Replacements in an antibody Fv modelled against TerB

The starting design was an antibody Fv that sat across a mostly helical face of the Pseudomonas tellurium resistance protein TerB, holding it through the three VH CDRs and VL CDR3. All structures and binding outcomes here came from computer prediction, and none was measured in an assay.

Target sequence: MVSETSELLVTLDKLILSLKCTGKTGPAEFFAKKSIELQAGGTADAALQGLSTCIAIAQYGDFTFSEERLLEAVVEAAIRGRN

Starting design: VH: EVQLVESGGGLVRPGRSLRLSCTVSGFTFSSSTISWVRQAPGKGLEWISFIRSKRLGGTKEYAASVKGRFTISRDDSKNIAYLQMNSLKTEDTAVYYCTRLGPVIVGGVVVTNKMVWGQGTTVTVSS VL: DIQMTQSPSSLSASVGDRVTITCRTSQDIGDDLAWYQQKPGKAPKLLIFDASYLETGVPSRFSGSGSGTVFTLTISSLQPEDFAAYYCQQDKTKTPTFGQGTRLEIK

This is the structural model for those sequences.
């Protein structure tokens, strides 16, 4: 269960850093909340579900090329981490 | 592990067409953005197109140098990406690589933007 | 598409030298610029993102500066492993164009 969680947390940290640096505070807050929930007992499964279906955040259009690639990795890791 | 194998290159006259294929083996094709990058003889890298993963809507982007002439597509059921190149010009002569960019973890550190490269396929456009 | 022009096109330097490579863009791209290193036969490696932030695992001798239309990659003390081609790439638009490249040769 948790080997994919470690990869996911590291990838999320990179995405959150980039979003903060490029001024995308709303999306950065969304992913930061998911990172906290992944590390907390009782909320990890809901966080994985939210991350596995979060494509609409990229639809707000200002993600850089690199941020889109990080998002793809986050979603894929979340899907693998579910159950 | 993701591997990319390009095919379909060759020698063609200006004004003709070629279709390149990129056969992907690996576990995440449907979640991956696939791009084409070319490198003309003795020149640098030129990004030319990408097609987003299905999860990001499967939408496409093109460099101005090829827009209107080249079409990128993907068939997720076969793990193949395509580049249809129409109205070829001599300046399209290059090695064409398909690529996948994705983060990897090395020693607990995320390394972003590690491209996975195919071997390339050579397109020569000559009279 | 945004045109990216690097200077110099090639450069020879000695181990220990300070090296500066410039990227000039045809439009204001804010801070949305990346620097890549490519060694022969290898995939490009990200060095700097968002103009000035060092990618994880990249040695601190690499730094980036600039904003808008002029950007600089600096290597403060050149090492033998830094022999490579260097590319800037703009990241502001969904058409992520590269500069033409700078070949760094170590004497």
């Amino acid at each position: 269960m948790v080997s994919e969680t470690s990869e996911l947390l590291v990838t999320l940290d990179k995405l959150i850093l980039s979003l903060k640096c490029t001024g995308k505070t709303g999306p950065a807050e969304f992913f930061a909340k998911k990172s906290i929930e992944l590390q907390a007992g009782g909320t990890a499964d809901a966080a994985l579900q939210g991350l596995s279906t979060c494509i609409a955040i990229a639809q707000y259009g200002d993600f850089t090329f690199s941020e889109e690639r990080l998002l793809e990795a986050v979603v894929e890791a979340a899907i693998r981490g579910r159950n | 592990e993701v591997q990319l194998v390009e095919s379909g290159g060759g020698l063609v006259r200006p004004g003709r067409s070629l279709r390149l294929s990129c056969t992907v083996s690996g576990f995440t094709f449907s979640s991956s953005t696939i791009s084409w990058v070319r490198q003309a003889p003795g020149k640098g890298l030129e990004w030319i197109s990408f097609i987003r993963s299905k999860r990001l809507g499967g939408t496409k982007e093109y460099a101005a140098s090829v827009k209107g002439r080249f079409t990128i597509s993907r068939d997720d059921s076969k793990n193949i990406a395509y580049l249809q190149m129409n109205s070829l010009k001599t300046e399209d002569t290059a090695v064409y690589y398909c690529t996948r960019l994705g983060p990897v973890i090395v020693g607990g550190v995320v390394v972003t933007n590690k491209m996975v490269w195919g071997q390339g396929t050579t397109v020569t456009v000559s009279s | 598409d945004i045109q990216m022009t690097q200077s110099p096109s090639s450069l020879s330097a000695s181990v220990g030298d300070r090296v500066t490579i410039t990227c000039r863009t045809s439009q204001d791209i804010g801070d949305d610029l990346a620097w890549y290193q490519q060694k022969p036969g290898k995939a490009p490696k990200l060095l700097i993102f968002d103009a000035s932030y060092l990618e994880t695992g990249v040695p601190s001798r690499f730094s980036g500066s600039g904003s808008g239309t002029v950007f600089t990659l600096t290597i403060s003390s050149l090492q033998p492993e830094d022999f490579a081609a260097y590319y800037c790439q703009q990241d502001k638009t969904k058409t992520p164009t590269f500069g033409q490249g700078t070949r760094l040769e170590i004497k």

Numbering runs sequentially along each chain. Target F65, in a helix just after a loop, was surrounded by VH F50, VH L101, VL D91 and VL P96. Nearby, target E68 formed salt bridges with VH R52 and VL K94, while VH L56 lay against target I55, E68 and E72. The long VH CDR3 reached across to target E7, V10 and K14. Each trial was compared with the parent, meaning the best design up to that point.

Trial 1 was VH S31G, removing a serine that rested against target E76. Predicted binding was essentially unchanged. The glycine only grazed target E72 and E76, and VL K94 lost its hydrogen bond to the target F63 backbone, so neither that bond nor the serine seemed to contribute much.

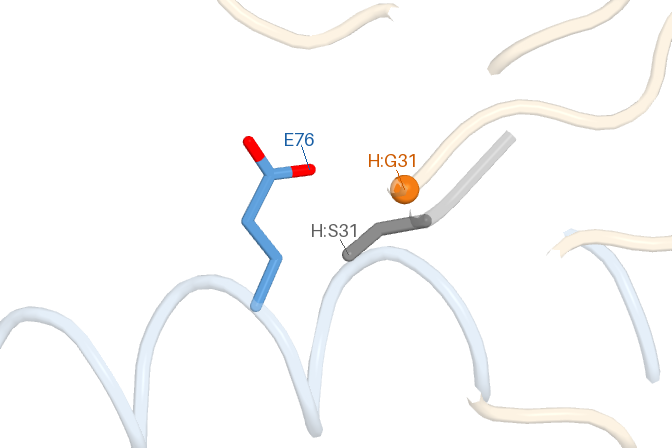
VH S31G beside target E76, with the old side chain gray, the new one orange and target residues blue. These views use one predicted model apiece and draw its polar contacts as dashes; the text counts only contacts that most of the models share.

Trial 2 combined VH L56R + VH L101Y. The first leucine lay against target I55, E68 and E72, and the second against target F65. The pair was predicted to impair binding severely. No reliable pose emerged, leaving no new contacts to interpret. Arginine may have been too polar beside I55, or tyrosine too large beside F65, but the two effects could not be separated.

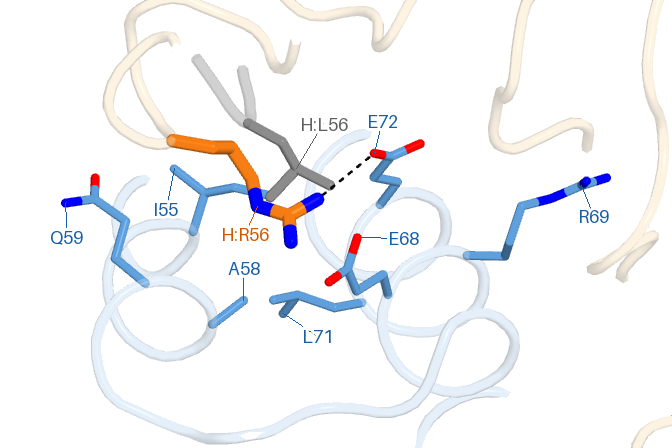
VH L56R among target I55, E68, L71 and E72.

Trial 3 made VH R52Y + VL D91K. The arginine formed a salt bridge with target E68, though it also sat near the like charge of target R69, and the aspartate touched target F65. Together these were predicted to destabilize the complex greatly, and the Fv could not be placed with confidence. Losing the salt bridge is a plausible cause, as is bringing a lysine toward the neighborhood of R69.

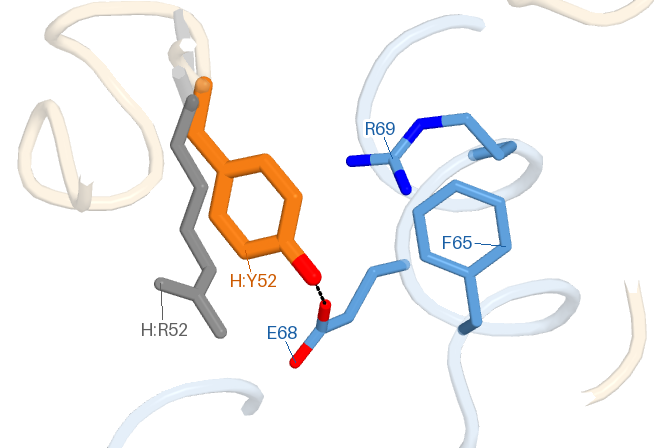
VH R52Y with target F65, E68 and R69.

In trial 4, VH T33S + VL P96V changed a threonine that hydrogen-bonded to target R69 and E72 and a proline that leaned on target F65. The prediction for binding hardly moved. Serine kept both hydrogen bonds, valine still covered F65, and VL T93 gained a backbone hydrogen bond to F65. Each new residue apparently supplied what the old one had, a hydroxyl in one case and a small nonpolar surface in the other.

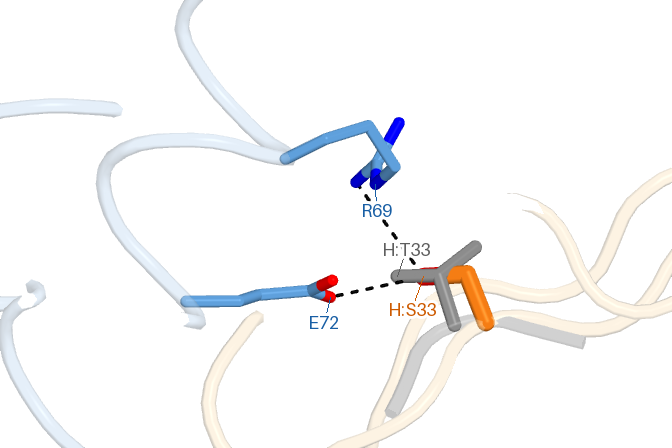
VH T33S next to target R69 and E72.

Trial 5, VH I105R, replaced a CDR3 isoleucine in contact with target E7. It was predicted to leave stability about the same. The arginine made a salt bridge with E7 but came close to target R80, and some contacts shifted, with VH V110 moving from target V10 to T11. Repulsion from R80 may have offset the new attraction, which is a reason to check the neighbors of any acid before pairing a base with it.

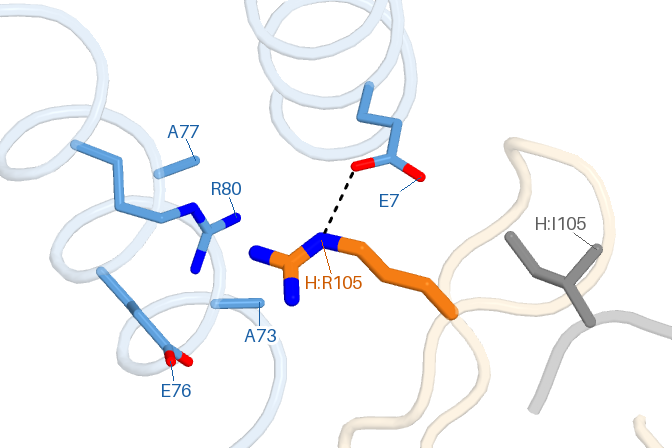
VH I105R near target E7 and R80, with the parent laid onto the new pose.

Trial 6 paired VL Y53I + VL D91S. The tyrosine had no lasting contact with the target, while the aspartate touched target F65. No real change in binding was predicted. The isoleucine also stayed off the target, and the serine kept the F65 contact while adding a hydrogen bond to target S66. The negative charge at VL 91 therefore looked dispensable.

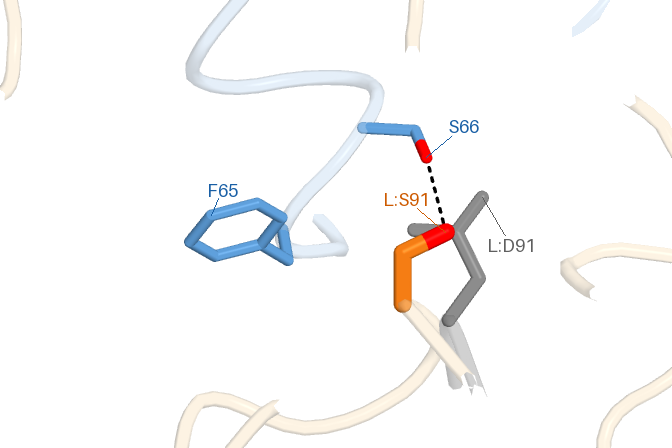
VL D91S with target F65 and S66, the parent overlaid on the new pose.

Trial 7 was VH F50I + VH L101D, at two residues that both pressed on target F65. This was predicted to impair binding, and it gave no dependable pose. A likely explanation is that F65 lost part of its nonpolar surroundings, since one replacement removed an aromatic ring and the other put a charge beside it. Neither was tested alone.

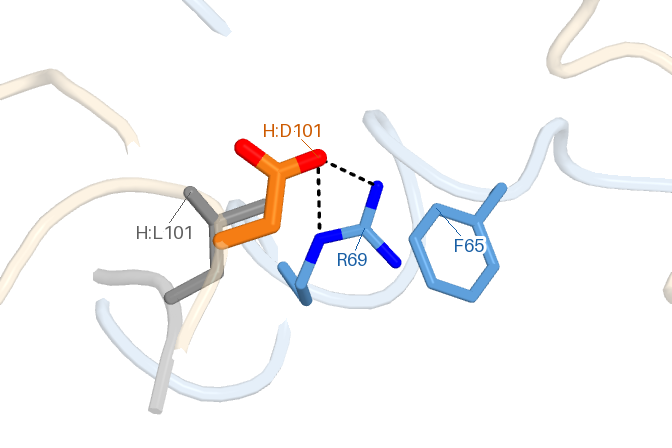
VH L101D alongside target F65 and R69.

Trial 8 was the single replacement VH L56F, at the leucine lying on target I55, E68 and E72. It was predicted to stabilize the complex, and this design became the parent. Phenylalanine kept those contacts and also reached target L71, so the broader ring probably filled the patch between I55 and L71 better. Polar contacts rearranged as well. VH T33 lost its hydrogen bonds to target R69 and E72, R69 instead engaged VL D91 and the backbone of VH T112, and VL D32 bonded to target S66.

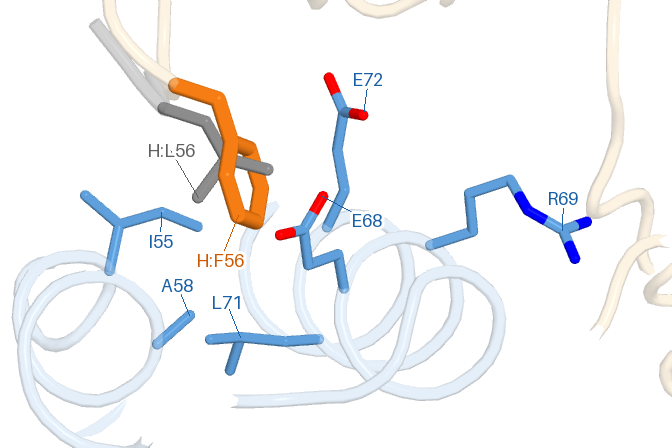
VH L56F with target I55, E68, L71 and E72.

Trial 9, VL D32G, removed the aspartate that now hydrogen-bonded to target S66. Binding was predicted to stay much as it was. Glycine made no steady contact, and target R69 switched from VL D91 and VH T112 back to VH T33, which also took over from VH S53 in bonding to target E72. These polar arrangements seemed largely interchangeable.

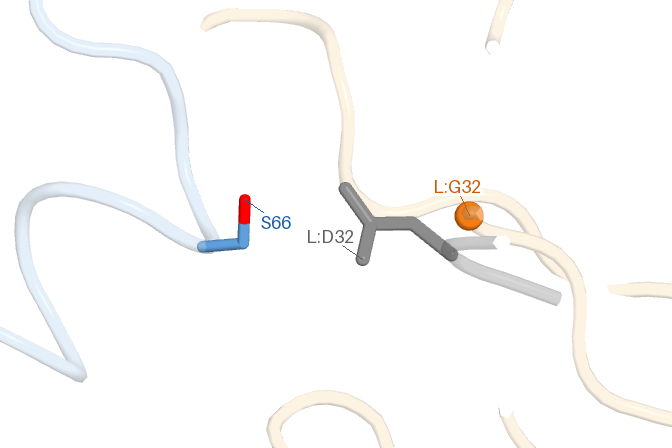
VL D32G and target S66.

Trial 10 brought together VH S53F + VH F56Y. The serine hydrogen-bonded to target E72, and the phenylalanine covered target I55, E68, L71 and E72. The modelled complex was strongly destabilized, with no trustworthy pose. A ring at VH 53 cannot make the serine's bond and may have crowded the helix. The added hydroxyl at VH 56 could also have fitted poorly, though this pair did not rule tyrosine out.

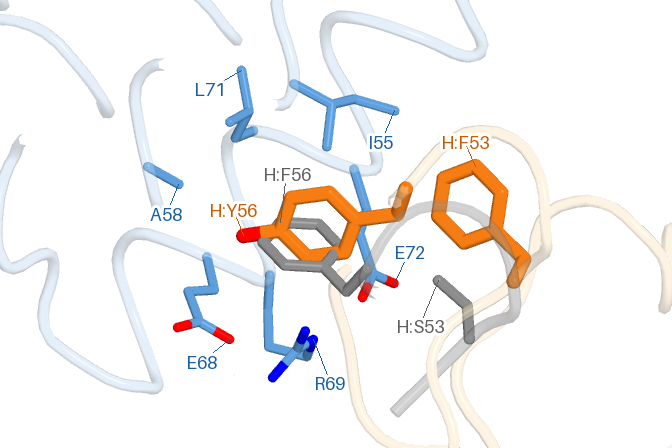
VH S53F + VH F56Y facing target I55, E68, L71 and E72.

Trial 11 made VL K92N + VL K94L. VL K92 shared a backbone hydrogen bond with target F65, while VL K94 touched F65, bonded to the target F63 backbone and formed a salt bridge with target E68. A large impairment of binding was predicted, and the pose became uncertain. I would suspect K94L more, because asparagine can keep a backbone bond whereas leucine cannot pair with E68, but that remains an inference.

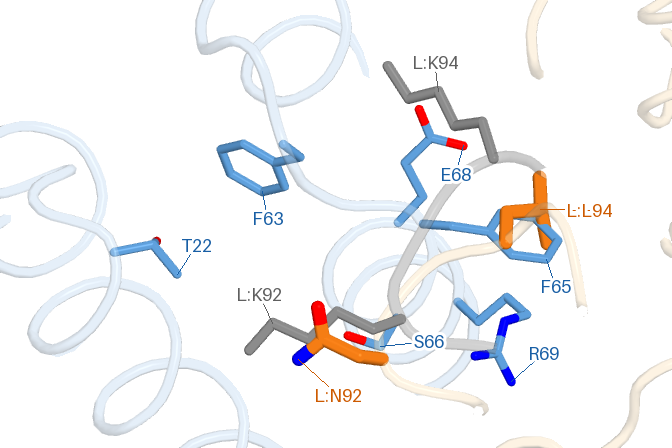
VL K92N + VL K94L laid onto the parent's pose, near target F63, F65 and E68.

Trial 12 was VH V110W. The valine sat against target V10 and K14, with its backbone hydrogen-bonded to K14. Predicted stability came out about level with the parent. Tryptophan settled on a different patch, target E7, E76, A77 and R80, while VH I105 lost target E7 and VH F56 lost target L71. The larger side chain seemed to trade one set of contacts for another.

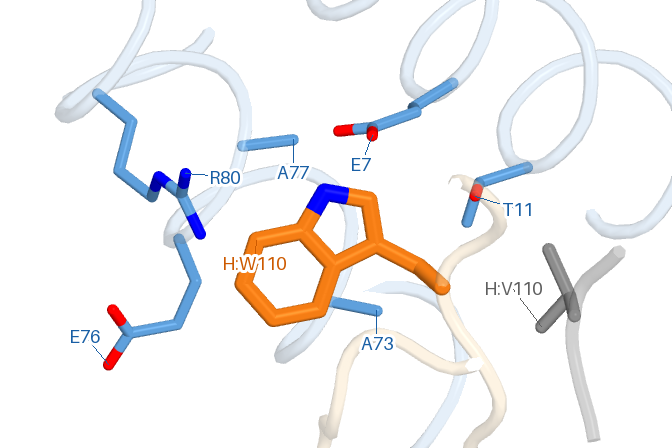
VH V110W by target E7, E76, A77 and R80, with the parent laid onto the new pose.

In trial 13, VH S31T + VH L101P replaced the serine on target E76 and the leucine on target F65 and R69. This was predicted neither to improve nor to impair binding appreciably. Threonine only brushed the target, proline kept both of the leucine's contacts, and VH V110 let go of target K14. Set beside the tyrosine and aspartate trials, this suggested that VH 101 suits a modest nonpolar residue, although every one of those changes came paired with another.

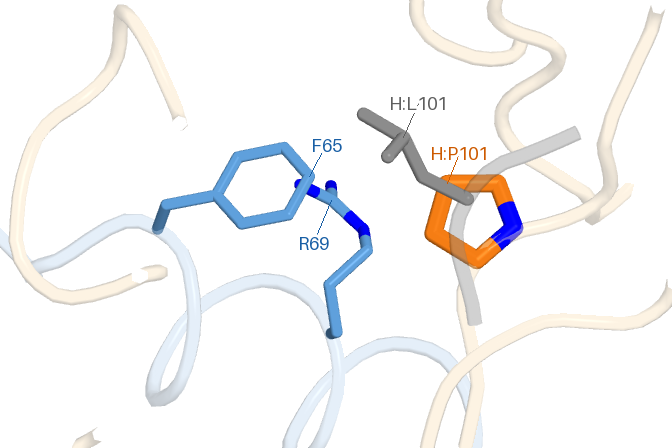
VH L101P against target F65 and R69.

Trial 14 tried VH S31G + VH G108S, where the serine touched target E76 and the glycine scarcely reached target V10. The predicted effect on binding was negligible. Both new residues made only glancing contact, as might be expected at the rim of an interface.

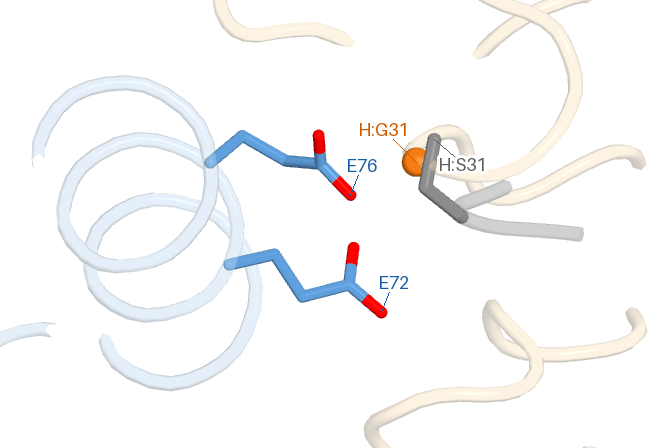
VH S31G near target E72 and E76.

Trial 15 was VH T33L + VL K92Y. In this parent the threonine only skimmed target F65 and E72, and the lysine held F65 through a backbone hydrogen bond. The pair was predicted to improve binding and was carried forward as the parent. Leucine packed against F65, tyrosine kept the backbone bond while laying its side chain on target T64, and VL P96 regained contact with F65. Fuller nonpolar coverage of T64 and F65 probably explained the gain, though neither replacement could be credited separately.

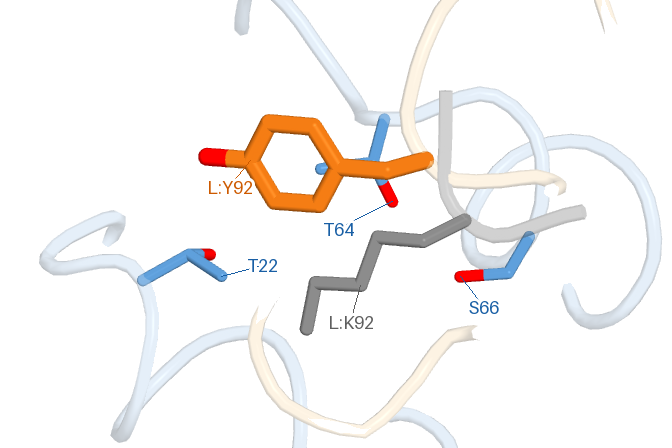
VL K92Y with target T22, T64 and S66.

Trial 16 combined VH R55H + VL T93S. The arginine rested on target I55, and the threonine was in marginal contact with target F65. The complex was predicted to be about as stable as before. Histidine just grazed target I55 and I79, and serine stayed marginal, suggesting that neither original side chain bore much load.

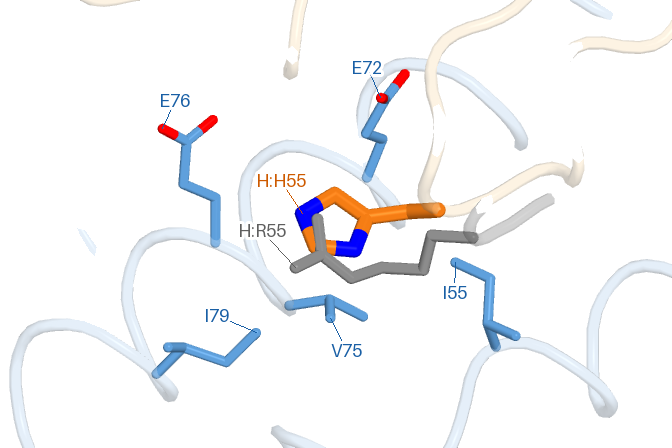
VH R55H near target I55, E76 and I79.

Trial 17, VH F56H, changed the ring that lay on target I55, L71 and E72. Little difference in binding was predicted, so phenylalanine stayed. Histidine kept I55 and E72, lost L71 and added a hydrogen bond to E72. The bond may have compensated for the lost packing, and a flat ring may matter more here than the L71 contact itself.

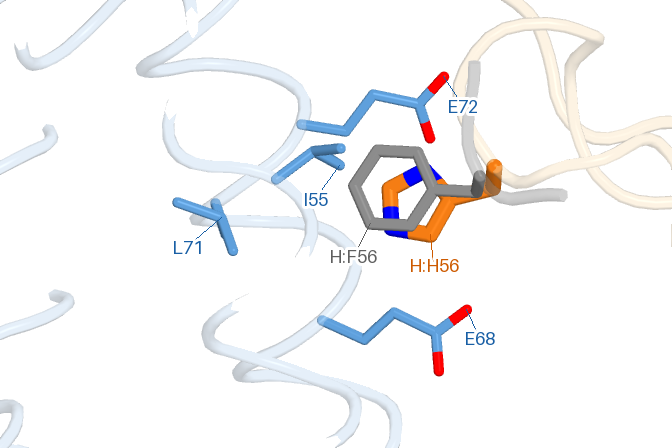
VH F56H among target I55, L71 and E72.

Trial 18 made VL D91N + VL T95S. The aspartate shared a backbone hydrogen bond with target S66, and the threonine had no steady target contact. These replacements were predicted to stabilize the complex and were kept. Asparagine retained the backbone bond and added further hydrogen bonding to S66, VH N113 also bonded to S66, and VH L33 reached target R69. Since VL S95 remained off the target, the asparagine is the likelier contributor, though it was not isolated. The neutral serine had brought no gain in an earlier parent, so removing the charge was probably not the whole explanation.

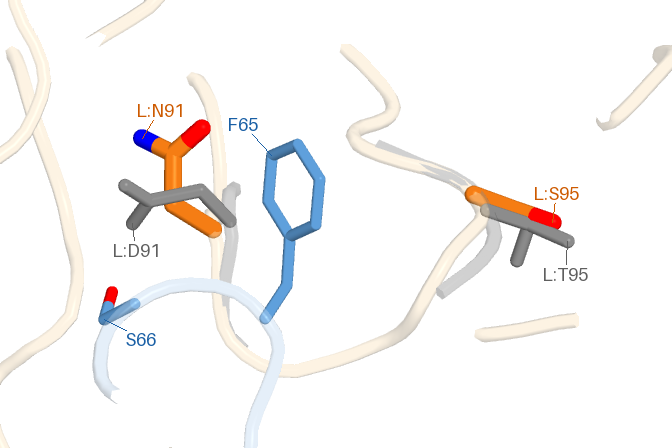
VL D91N + VL T95S with target F65 and S66.

The best design overall came from trial 18 and carried VH T33L + VH L56F + VL D91N + VL K92Y + VL T95S. It was predicted to bind far better than the starting design, although the modelled interface was only moderately certain.

Final design: VH: EVQLVESGGGLVRPGRSLRLSCTVSGFTFSSSLISWVRQAPGKGLEWISFIRSKRFGGTKEYAASVKGRFTISRDDSKNIAYLQMNSLKTEDTAVYYCTRLGPVIVGGVVVTNKMVWGQGTTVTVSS VL: DIQMTQSPSSLSASVGDRVTITCRTSQDIGDDLAWYQQKPGKAPKLLIFDASYLETGVPSRFSGSGSGTVFTLTISSLQPEDFAAYYCQQNYTKSPTFGQGTRLEIK

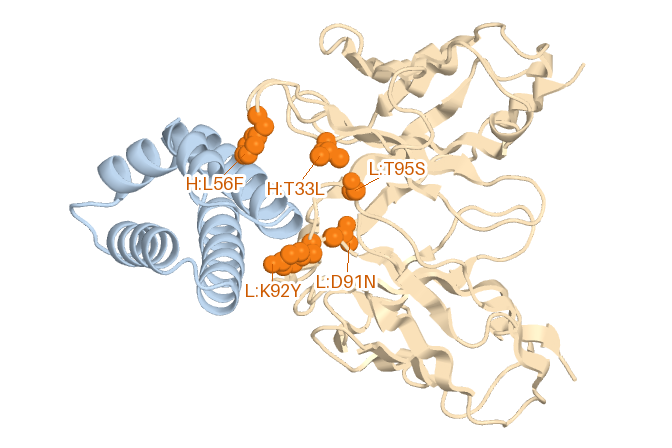
The whole final complex, with the target pale blue, the binder pale orange and the side chains that differ from the start as orange spheres.

For this face of TerB, the predictions favor a nonpolar enclosure around target F65, built from VH L33, VH F50, VH L101 and VL P96, with VL Y92 covering neighboring target T64. They also favor a flat ring at VH 56 over target I55 and E72, where phenylalanine gave the only gain traceable to a single replacement and histidine did about as well.

On the polar side, they favor keeping the positive VH R52 and VL K94 at target E68, a small hydrogen-bonding residue at VH 53 for target E72, and asparagine at VL 91 for target S66. VH 31, 55, 105, 108 and 110 and VL 32, 53 and 93 tolerated the changes tried without a predicted benefit, even when a salt bridge or a bigger side chain was added.

The changes to avoid are less certain, because every predicted loss involved a pair of replacements. With that caveat, the predictions argue against removing either partner of target E68, putting charge or extra bulk into the pocket around target F65 or taking the ring out of it, placing arginine at VH 56, and crowding target E72 with a large residue at VH 53.